Engineer: The target is a PadR family transcriptional regulator from Solirubrobacterales, possibly just one domain of it, and the binder is a 70-residue minibinder.

Target sequence: MMAISVDNFWSTPHAQVYREVGRLAEGGHLTERREERGRRRRFYAITDRGRAALEAWRHQAPEEHPQLRDPGVLKLFFGGEPSVVAAHQLGLHEAKLAEYEALCAQVGDAMPVPQRRALDLGVAHERAMIAIWRDVALEDRRVTSGPRA

Starting binder: MPPEYDPEYAREALEEIESGDATARARRLIILTIAADADGEPVTQEEIAEAWRDPGGDPEALRERLRRRR

Co-folded model of the target and the binder:
């Protein structure tokens, strides 16, 4: 049971989830059982092969540098207006931080440790991003502060 | 103390998952984690997708589910 949304770290459309579930079943990492009648829903359960794959993955070091897909950074790099970009991004990060802090307060020590570690990293990230975007807004005012007639 | 696992069996099981790109591989491992967390109970693909996006929304309902799940 997950206490924090995976979309915070690895966003995925539902159609892509369904595709990958099917591939795991084809590879024997999940069993697949279909209802005989009614909606004929498909049910999946992890197999020993799936458990072994998961265990192997947990023992692998992540070798790739994290990819940063930041719309604010992208716009800033290509000349987006710093005050506009910063104001919008700041609001989004403040809302996400409030979300994380509420989750911490509501779930407390019931959260599994691996998920709490990910949440703590997310909180630290959002706080850093808030500080960064505040500085961008302030620097823009200083850079453009020459009086205009 | 090293965790107990059979490296040869585990490597073979993982090779099929790793045949895709990095994004697809991560999605498959997240799906396996969700299925493992269901403690062997069968789940629908819709339930897996929901676990991905919204673990509970309502704070009171979330706390109750965590208590019941253990």

Where is the site?

Analyst: It spans the target's helices around Val17, Leu24 and Trp57, a strand carrying Phe43 and Tyr44, and the N-terminal stretch around Trp10. All structures and changes in binding here are computed, with no measurement to confirm them. Each trial mutates the reference, meaning the best binder so far.

Engineer: The first trial combines E18Q and T23D. Binder Glu18, in a loop, hydrogen-bonds to target Gln60, while Thr23 in helix 2 grazes target Trp10. Does the variant gain or lose affinity?

Analyst: It gains a great deal of predicted affinity and becomes the reference, with both mutations carried forward. Gln18 keeps the hydrogen bond and Asp23 still only grazes Trp10. Elsewhere, binder Gly56 gains a backbone hydrogen bond with target Ile4, but other contacts disappear, so the size of the gain is unexplained.

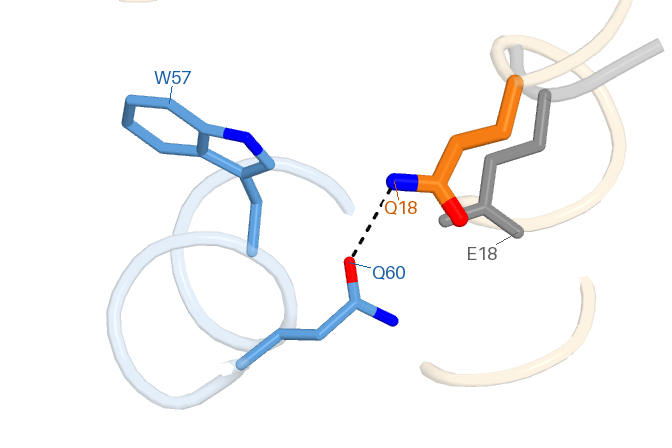
E18Q near target Trp57 and Gln60, with the old side chain gray, the new one orange and target residues blue. In every panel, a dashed line is a polar contact in that particular model; the description keeps to bonds found in a majority of the models.

Engineer: Next come Y9L and R69L. Binder Tyr9 in helix 1 rests on target Arg49 and Ala52, and Arg69 in helix 4 on target Phe43. Is binding better, or not?

Analyst: Not. It's predicted to be worse. Leu9 has no lasting contact, and Leu69 leaves Phe43, just brushing target Arg41. The shorter side chains probably lack reach, though either could be responsible.

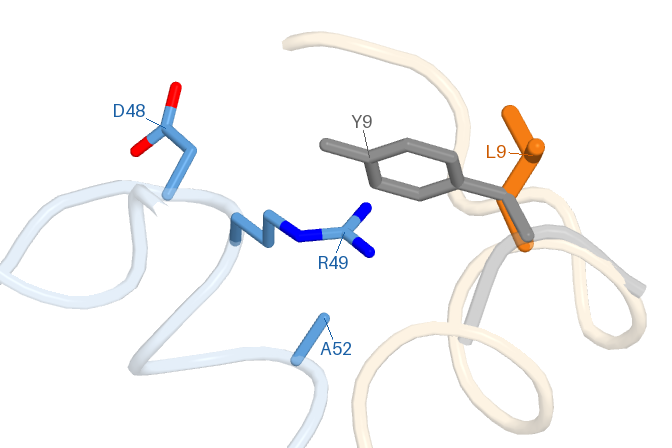
Y9L beside target Asp48, Arg49 and Ala52.

Engineer: Suppose I order R27E with A49I. Binder Arg27 in helix 2 lies against target Thr12, Gln16 and Glu20, and Ala49 in helix 3 against target His14 and Val17. Would it bind better or worse?

Analyst: Neither, it's predicted to be about the same. Glu27 hydrogen-bonds to Thr12 and Gln16 but puts negative charge near Glu20, while Ile49 adds contact with target Tyr18. Gains and costs may cancel.

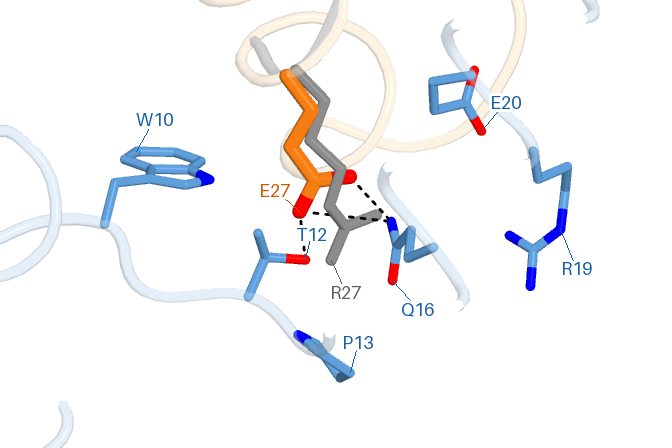
R27E among target Thr12, Gln16 and Glu20.

Engineer: With L14E and I30L, is affinity gained or lost? Binder Leu14 in helix 1 packs against target Ala53, Ala56 and Trp57, and Ile30 in helix 2 against target Val6 and Trp10.

Analyst: A lot is lost in the prediction. Glu14 keeps the same neighbors, but a carboxylate is probably costly to shield from water on that nonpolar patch. Leu30 also loses Trp10, so both mutations are suspects.

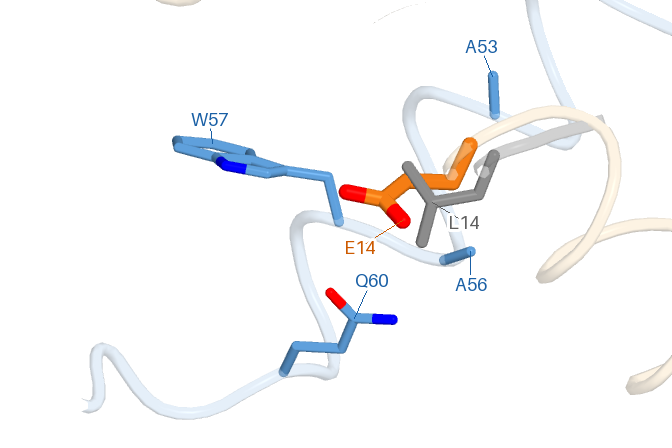
L14E against target Ala53, Ala56 and Trp57.

Engineer: Now E12R, L29F and I48M. Binder Glu12 in helix 1 skims target Arg49, Leu29 in helix 2 meets target Leu54 and Trp57, and Ile48 in helix 3 meets target Val21. Is binding any better?

Analyst: No better; the computed result is essentially unchanged. Phe29 keeps both partners, Arg12 stays peripheral, and Met48 only brushes target Val17 and Val21. The aromatic ring seems to fit without offering a clear advantage.

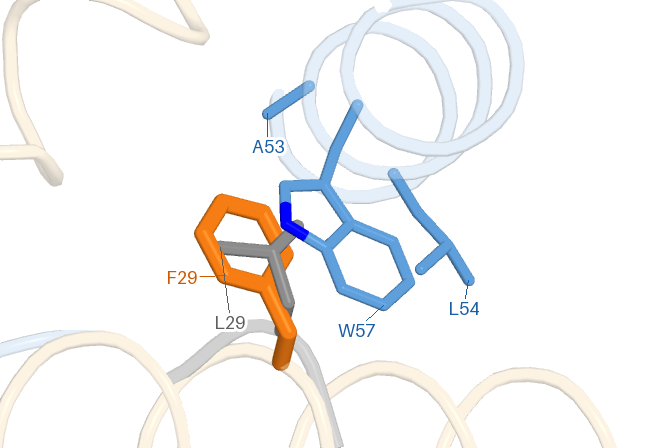
L29F next to target Leu54 and Trp57.

Engineer: What if I order E16L, L29I and D54E? Binder Glu16 in helix 1 forms a salt bridge with target Arg49, Leu29 sits on Leu54 and Trp57, and Asp54 in helix 3 grazes target Ile4 and Ser5. Better or worse?

Analyst: Neither, expect similar binding. Leu16 packs against target His29 and Arg49, perhaps compensating for the salt bridge. Ile29 retains only Trp57, and Glu54 hardly reaches Ser5.

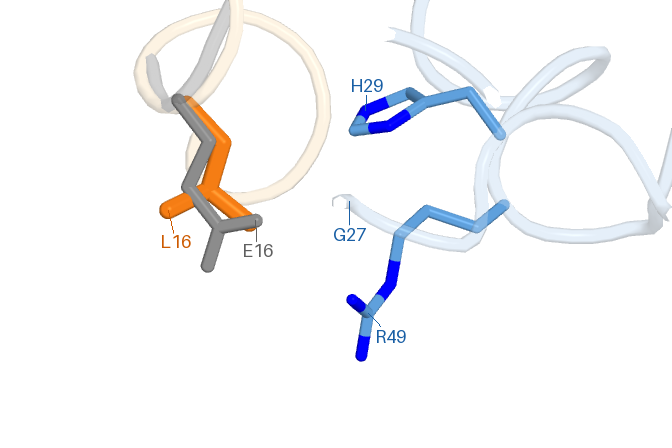
E16L near target His29 and Arg49.

Engineer: The next trial pairs R28W with R69A. Binder Arg28 in helix 2 lies on target Leu24 and forms a salt bridge with Glu20, though target Arg23 is close. Arg69 contacts Phe43. Does affinity rise or fall?

Analyst: Predicted affinity falls. Trp28 packs on Glu20, Arg23 and Leu24 but cannot pair charges, and Ala69 gives up Phe43. Both replacements of Arg69 accompany a drop, which hints that its contact matters, although neither is tested alone.

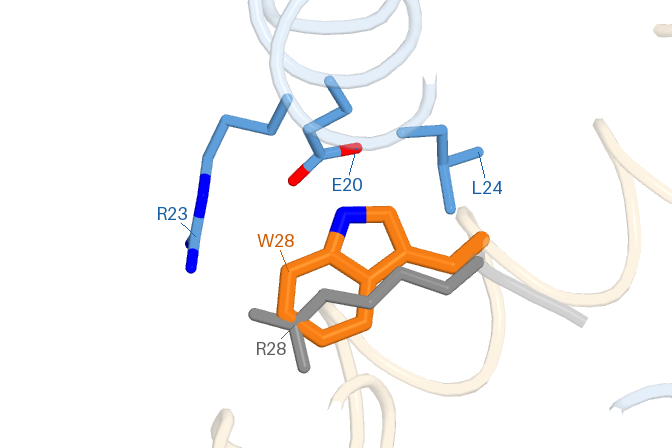
R28W beside target Glu20, Arg23 and Leu24.

Engineer: Is binding better after A10Q and R53A? Binder Ala10 in helix 1 touches target Ala52, and Arg53 in helix 3 touches target Asp7.

Analyst: It's neither better nor worse, as modelled. Gln10 extends to target Glu55, and Ala53 of the binder loses Asp7 but hydrogen-bonds through its backbone to target Ser5. That bond needs no long side chain, which may explain the tolerance.

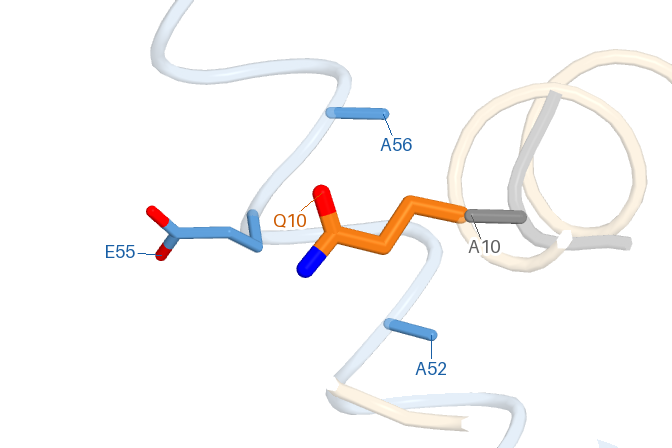
A10Q near target Ala52, Glu55 and Ala56.

Engineer: I'm weighing an order for L14Q, R28V and D54F. Binder Leu14 covers target Ala53, Ala56 and Trp57, Arg28 pairs with Glu20, and Asp54 is marginal near Ile4 and Ser5. Better or worse than the reference?

Analyst: Worse; predicted binding drops. Gln14 hydrogen-bonds to target Gln60 but loses Ala53 and Trp57. Val28 keeps its packing without the salt bridge, and Phe54 stays marginal. Together with the earlier trials, this suggests a preference for a nonpolar side chain at 14 and a positive one at 28.

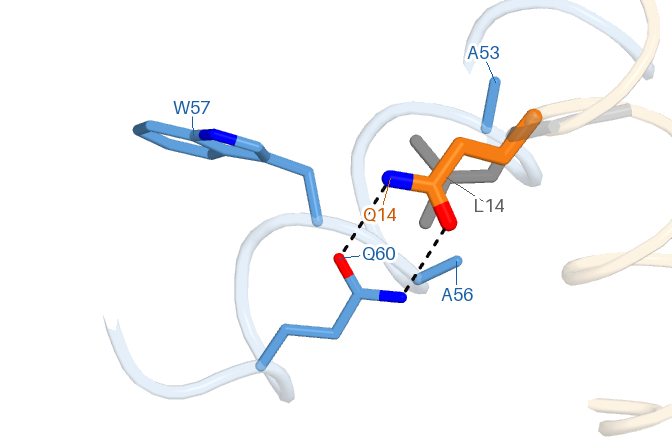
L14Q among target Ala53, Ala56, Trp57 and Gln60.

Engineer: Do A13V and A22I gain or lose affinity? Binder Ala13 in helix 1 nestles against target Arg49 and Ala53, with a backbone hydrogen bond to His29. Ala22 in helix 2 skims target Trp10 and Glu64.

Analyst: They lose affinity, by prediction. Val13 adds target Ala52 and Ile22 packs on Trp10, but the His29 bond disappears, and binder Tyr9 and Leu14 each lose a contact. The branched valine may be too bulky for helix 1 to seat closely.

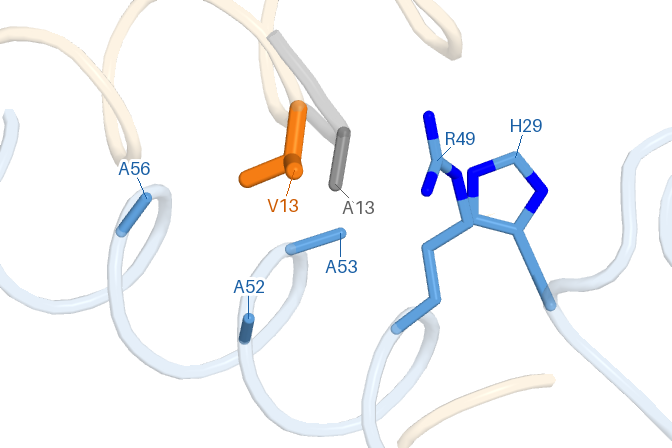
A13V among target His29, Arg49, Ala52 and Ala53.

Engineer: Then Y5L and P55K. Binder Tyr5, in the opening loop, touches target Ala52, and Pro55 in helix 3 touches target Ala3. Better, or not?

Analyst: Not better; predicted binding holds about level. Leu5 makes no persistent contact, while Lys55 forms a backbone hydrogen bond with Ala3. Both original side chains look dispensable.

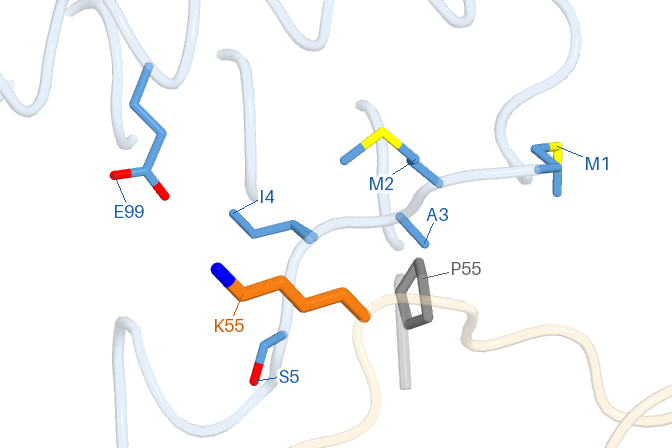
P55K beside target Met2, Ala3 and Ile4.

Engineer: Another possible order is R27D, E41Y and Q45P. Binder Arg27 contacts target Thr12, Gln16 and Glu20, loop residue Glu41 grazes target Tyr44, and Gln45 in helix 3 rests on target Tyr18. Would it bind better or worse?

Analyst: Neither, the prediction is about the same. Asp27 hydrogen-bonds to target Trp10 and Thr12, Tyr41 remains peripheral, and Pro45 meets Tyr18 and Tyr44. Both acids tried at 27 find hydrogen bonds, which may be why positive charge seems optional there.

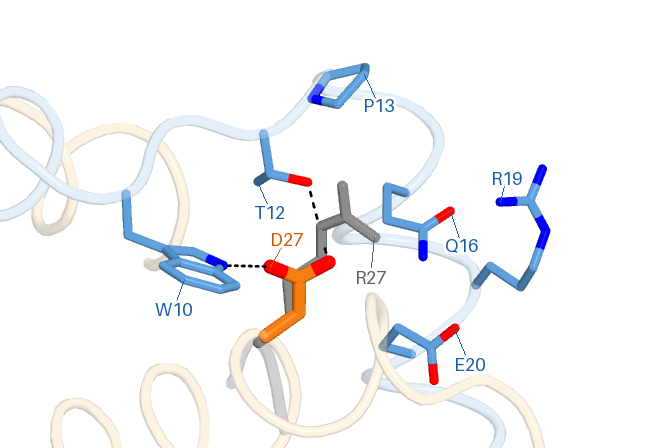
R27D near target Trp10, Thr12 and Glu20.

Engineer: What about Y9E, E12Y and L29T? Binder Tyr9 lies on target Arg49 and Ala52, Glu12 skims Arg49, and Leu29 contacts Leu54 and Trp57. Gain or loss?

Analyst: Neither gain nor loss is predicted. Glu9 has no stable contact, but Tyr12 now packs on Arg49 and may stand in for the missing ring. Thr29 keeps only Trp57. So losing Tyr9 need not be costly.

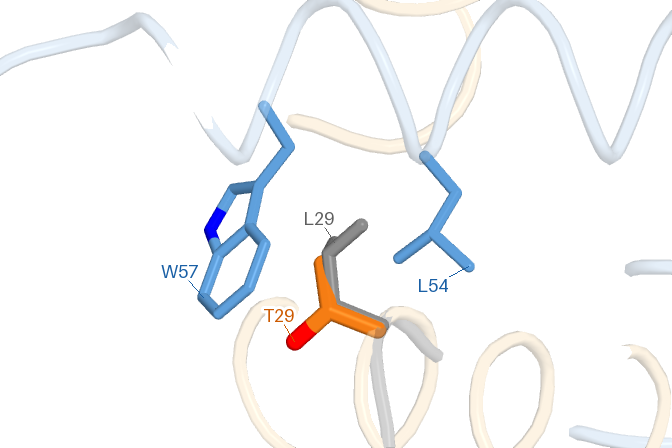
L29T next to target Leu54 and Trp57.

Engineer: Now D23T, L32T and A35H, all in helix 2. Binder Asp23 grazes target Trp10, Leu32 sits among target Leu24, His29, Leu30, Ile46 and Gly50, and Ala35 skims Leu30 and Ile46. Is binding better?

Analyst: No, it's predicted to be far worse, and the binder can't be placed reliably enough to read contacts. Threonine may underfill the largely hydrophobic pocket, and histidine may crowd its edge. D23T also undoes part of the first trial, so the cause stays open.

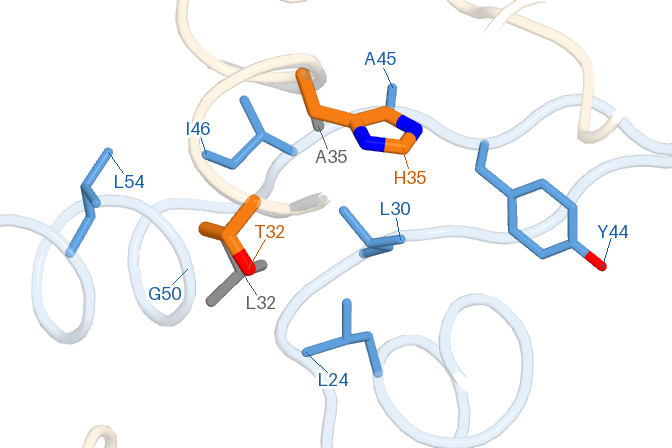
L32T and A35H with target Leu24, Leu30, Ile46 and Gly50.

Engineer: Should I order L29A, I48V and P55F? Binder Leu29 touches target Leu54 and Trp57, Ile48 touches Val21, and Pro55 touches Ala3. Better or worse?

Analyst: Better; predicted binding improves, and all three mutations enter the new reference. Ala29 keeps Trp57, Val48 meets target Val17 and Val21, and Phe55 has no consistent partner. Binder Gln45 gains a hydrogen bond to the backbone of target Tyr18, and binder Trp52 gains one to target Asp7. Smaller side chains may let helix 3 settle differently, but no single mutation can take the credit.

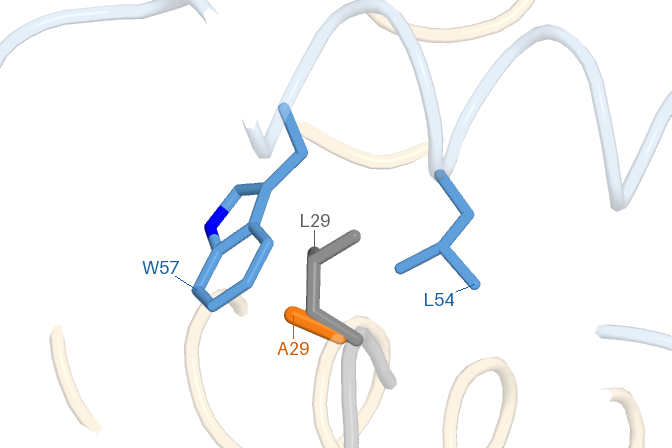
L29A near target Leu54 and Trp57.

Engineer: On that reference, do I17V and P42E gain or lose affinity? Binder Ile17 in helix 1 contacts target His29, and loop residue Pro42 contacts target Phe43.

Analyst: They lose predicted affinity. Both contacts survive and Glu42 adds a salt bridge with target Arg33, though binder Asp23 loses a hydrogen bond to Trp10. The contacts explain little here. Proline may have been stiffening the loop, or valine may fill its space less well.

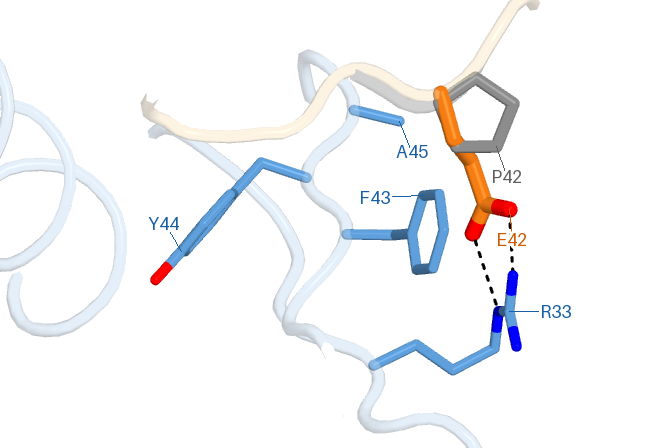
P42E beside target Arg33 and Phe43.

Engineer: Is binding better after T44W and D58T? Both are in binder loops, with Thr44 against target Phe43 and Asp58 grazing target Ala3, Pro112 and Gln115.

Analyst: No, it's far worse in the prediction. Trp44 contacts target Arg41 and Phe43, and Thr58 packs on Pro112, but binder Gln45 loses its hold on the Tyr18 backbone and Val21, and Ile30 loses Trp10. A bulky ring just before helix 3 might displace it, although D58T could contribute.

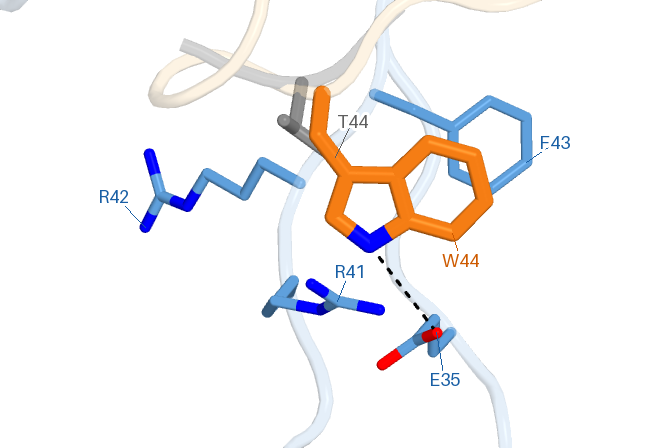
T44W near target Arg41 and Phe43.

Engineer: Which design is best overall?

Analyst: The one carrying E18Q, T23D, L29A, I48V and P55F. It is predicted to bind far better than the start, with a confidently modelled interface.

Final binder: MPPEYDPEYAREALEEIQSGDADARARRAIILTIAADADGEPVTQEEVAEAWRDFGGDPEALRERLRRRR

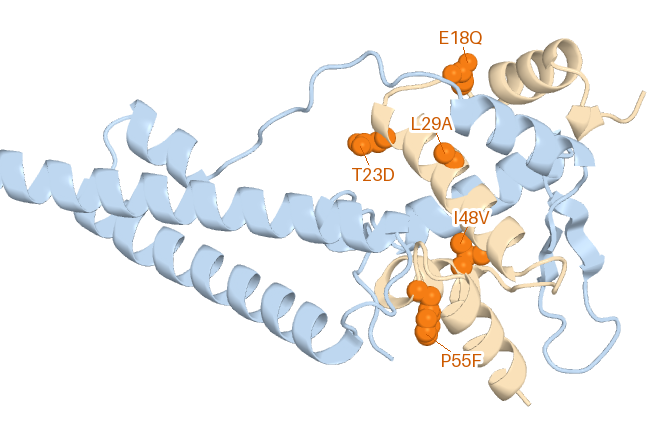
The final complex, target pale blue and binder pale orange, with side chains that differ from the start as orange spheres.

Engineer: So what does this target want from a binder?

Analyst: The predictions favor a hydrophobic center: binder Leu14 on target Ala56 and Trp57, Ile30 on Val6 and Trp10, and Leu32 against Leu24 and Ile46. Binder Ile31, Trp52 and the backbone pairing of Val43 with target Tyr44 also carry the modelled interface, though none is varied.

Around that center, they favor a small binder residue at 13, arginine at 28 facing target Glu20, and Pro42, Thr44 and Arg69 by target Phe43. Gln18 with Asp23, and Ala29 with Val48 and Phe55, are favored as sets. Binder positions 27 and 29 accept varied side chains.

They argue against polar residues at 14 or 32, extra bulk at 13, 35 or 44, and giving up the charge at 28. Because mutations come in groups, each of these preferences is an inference.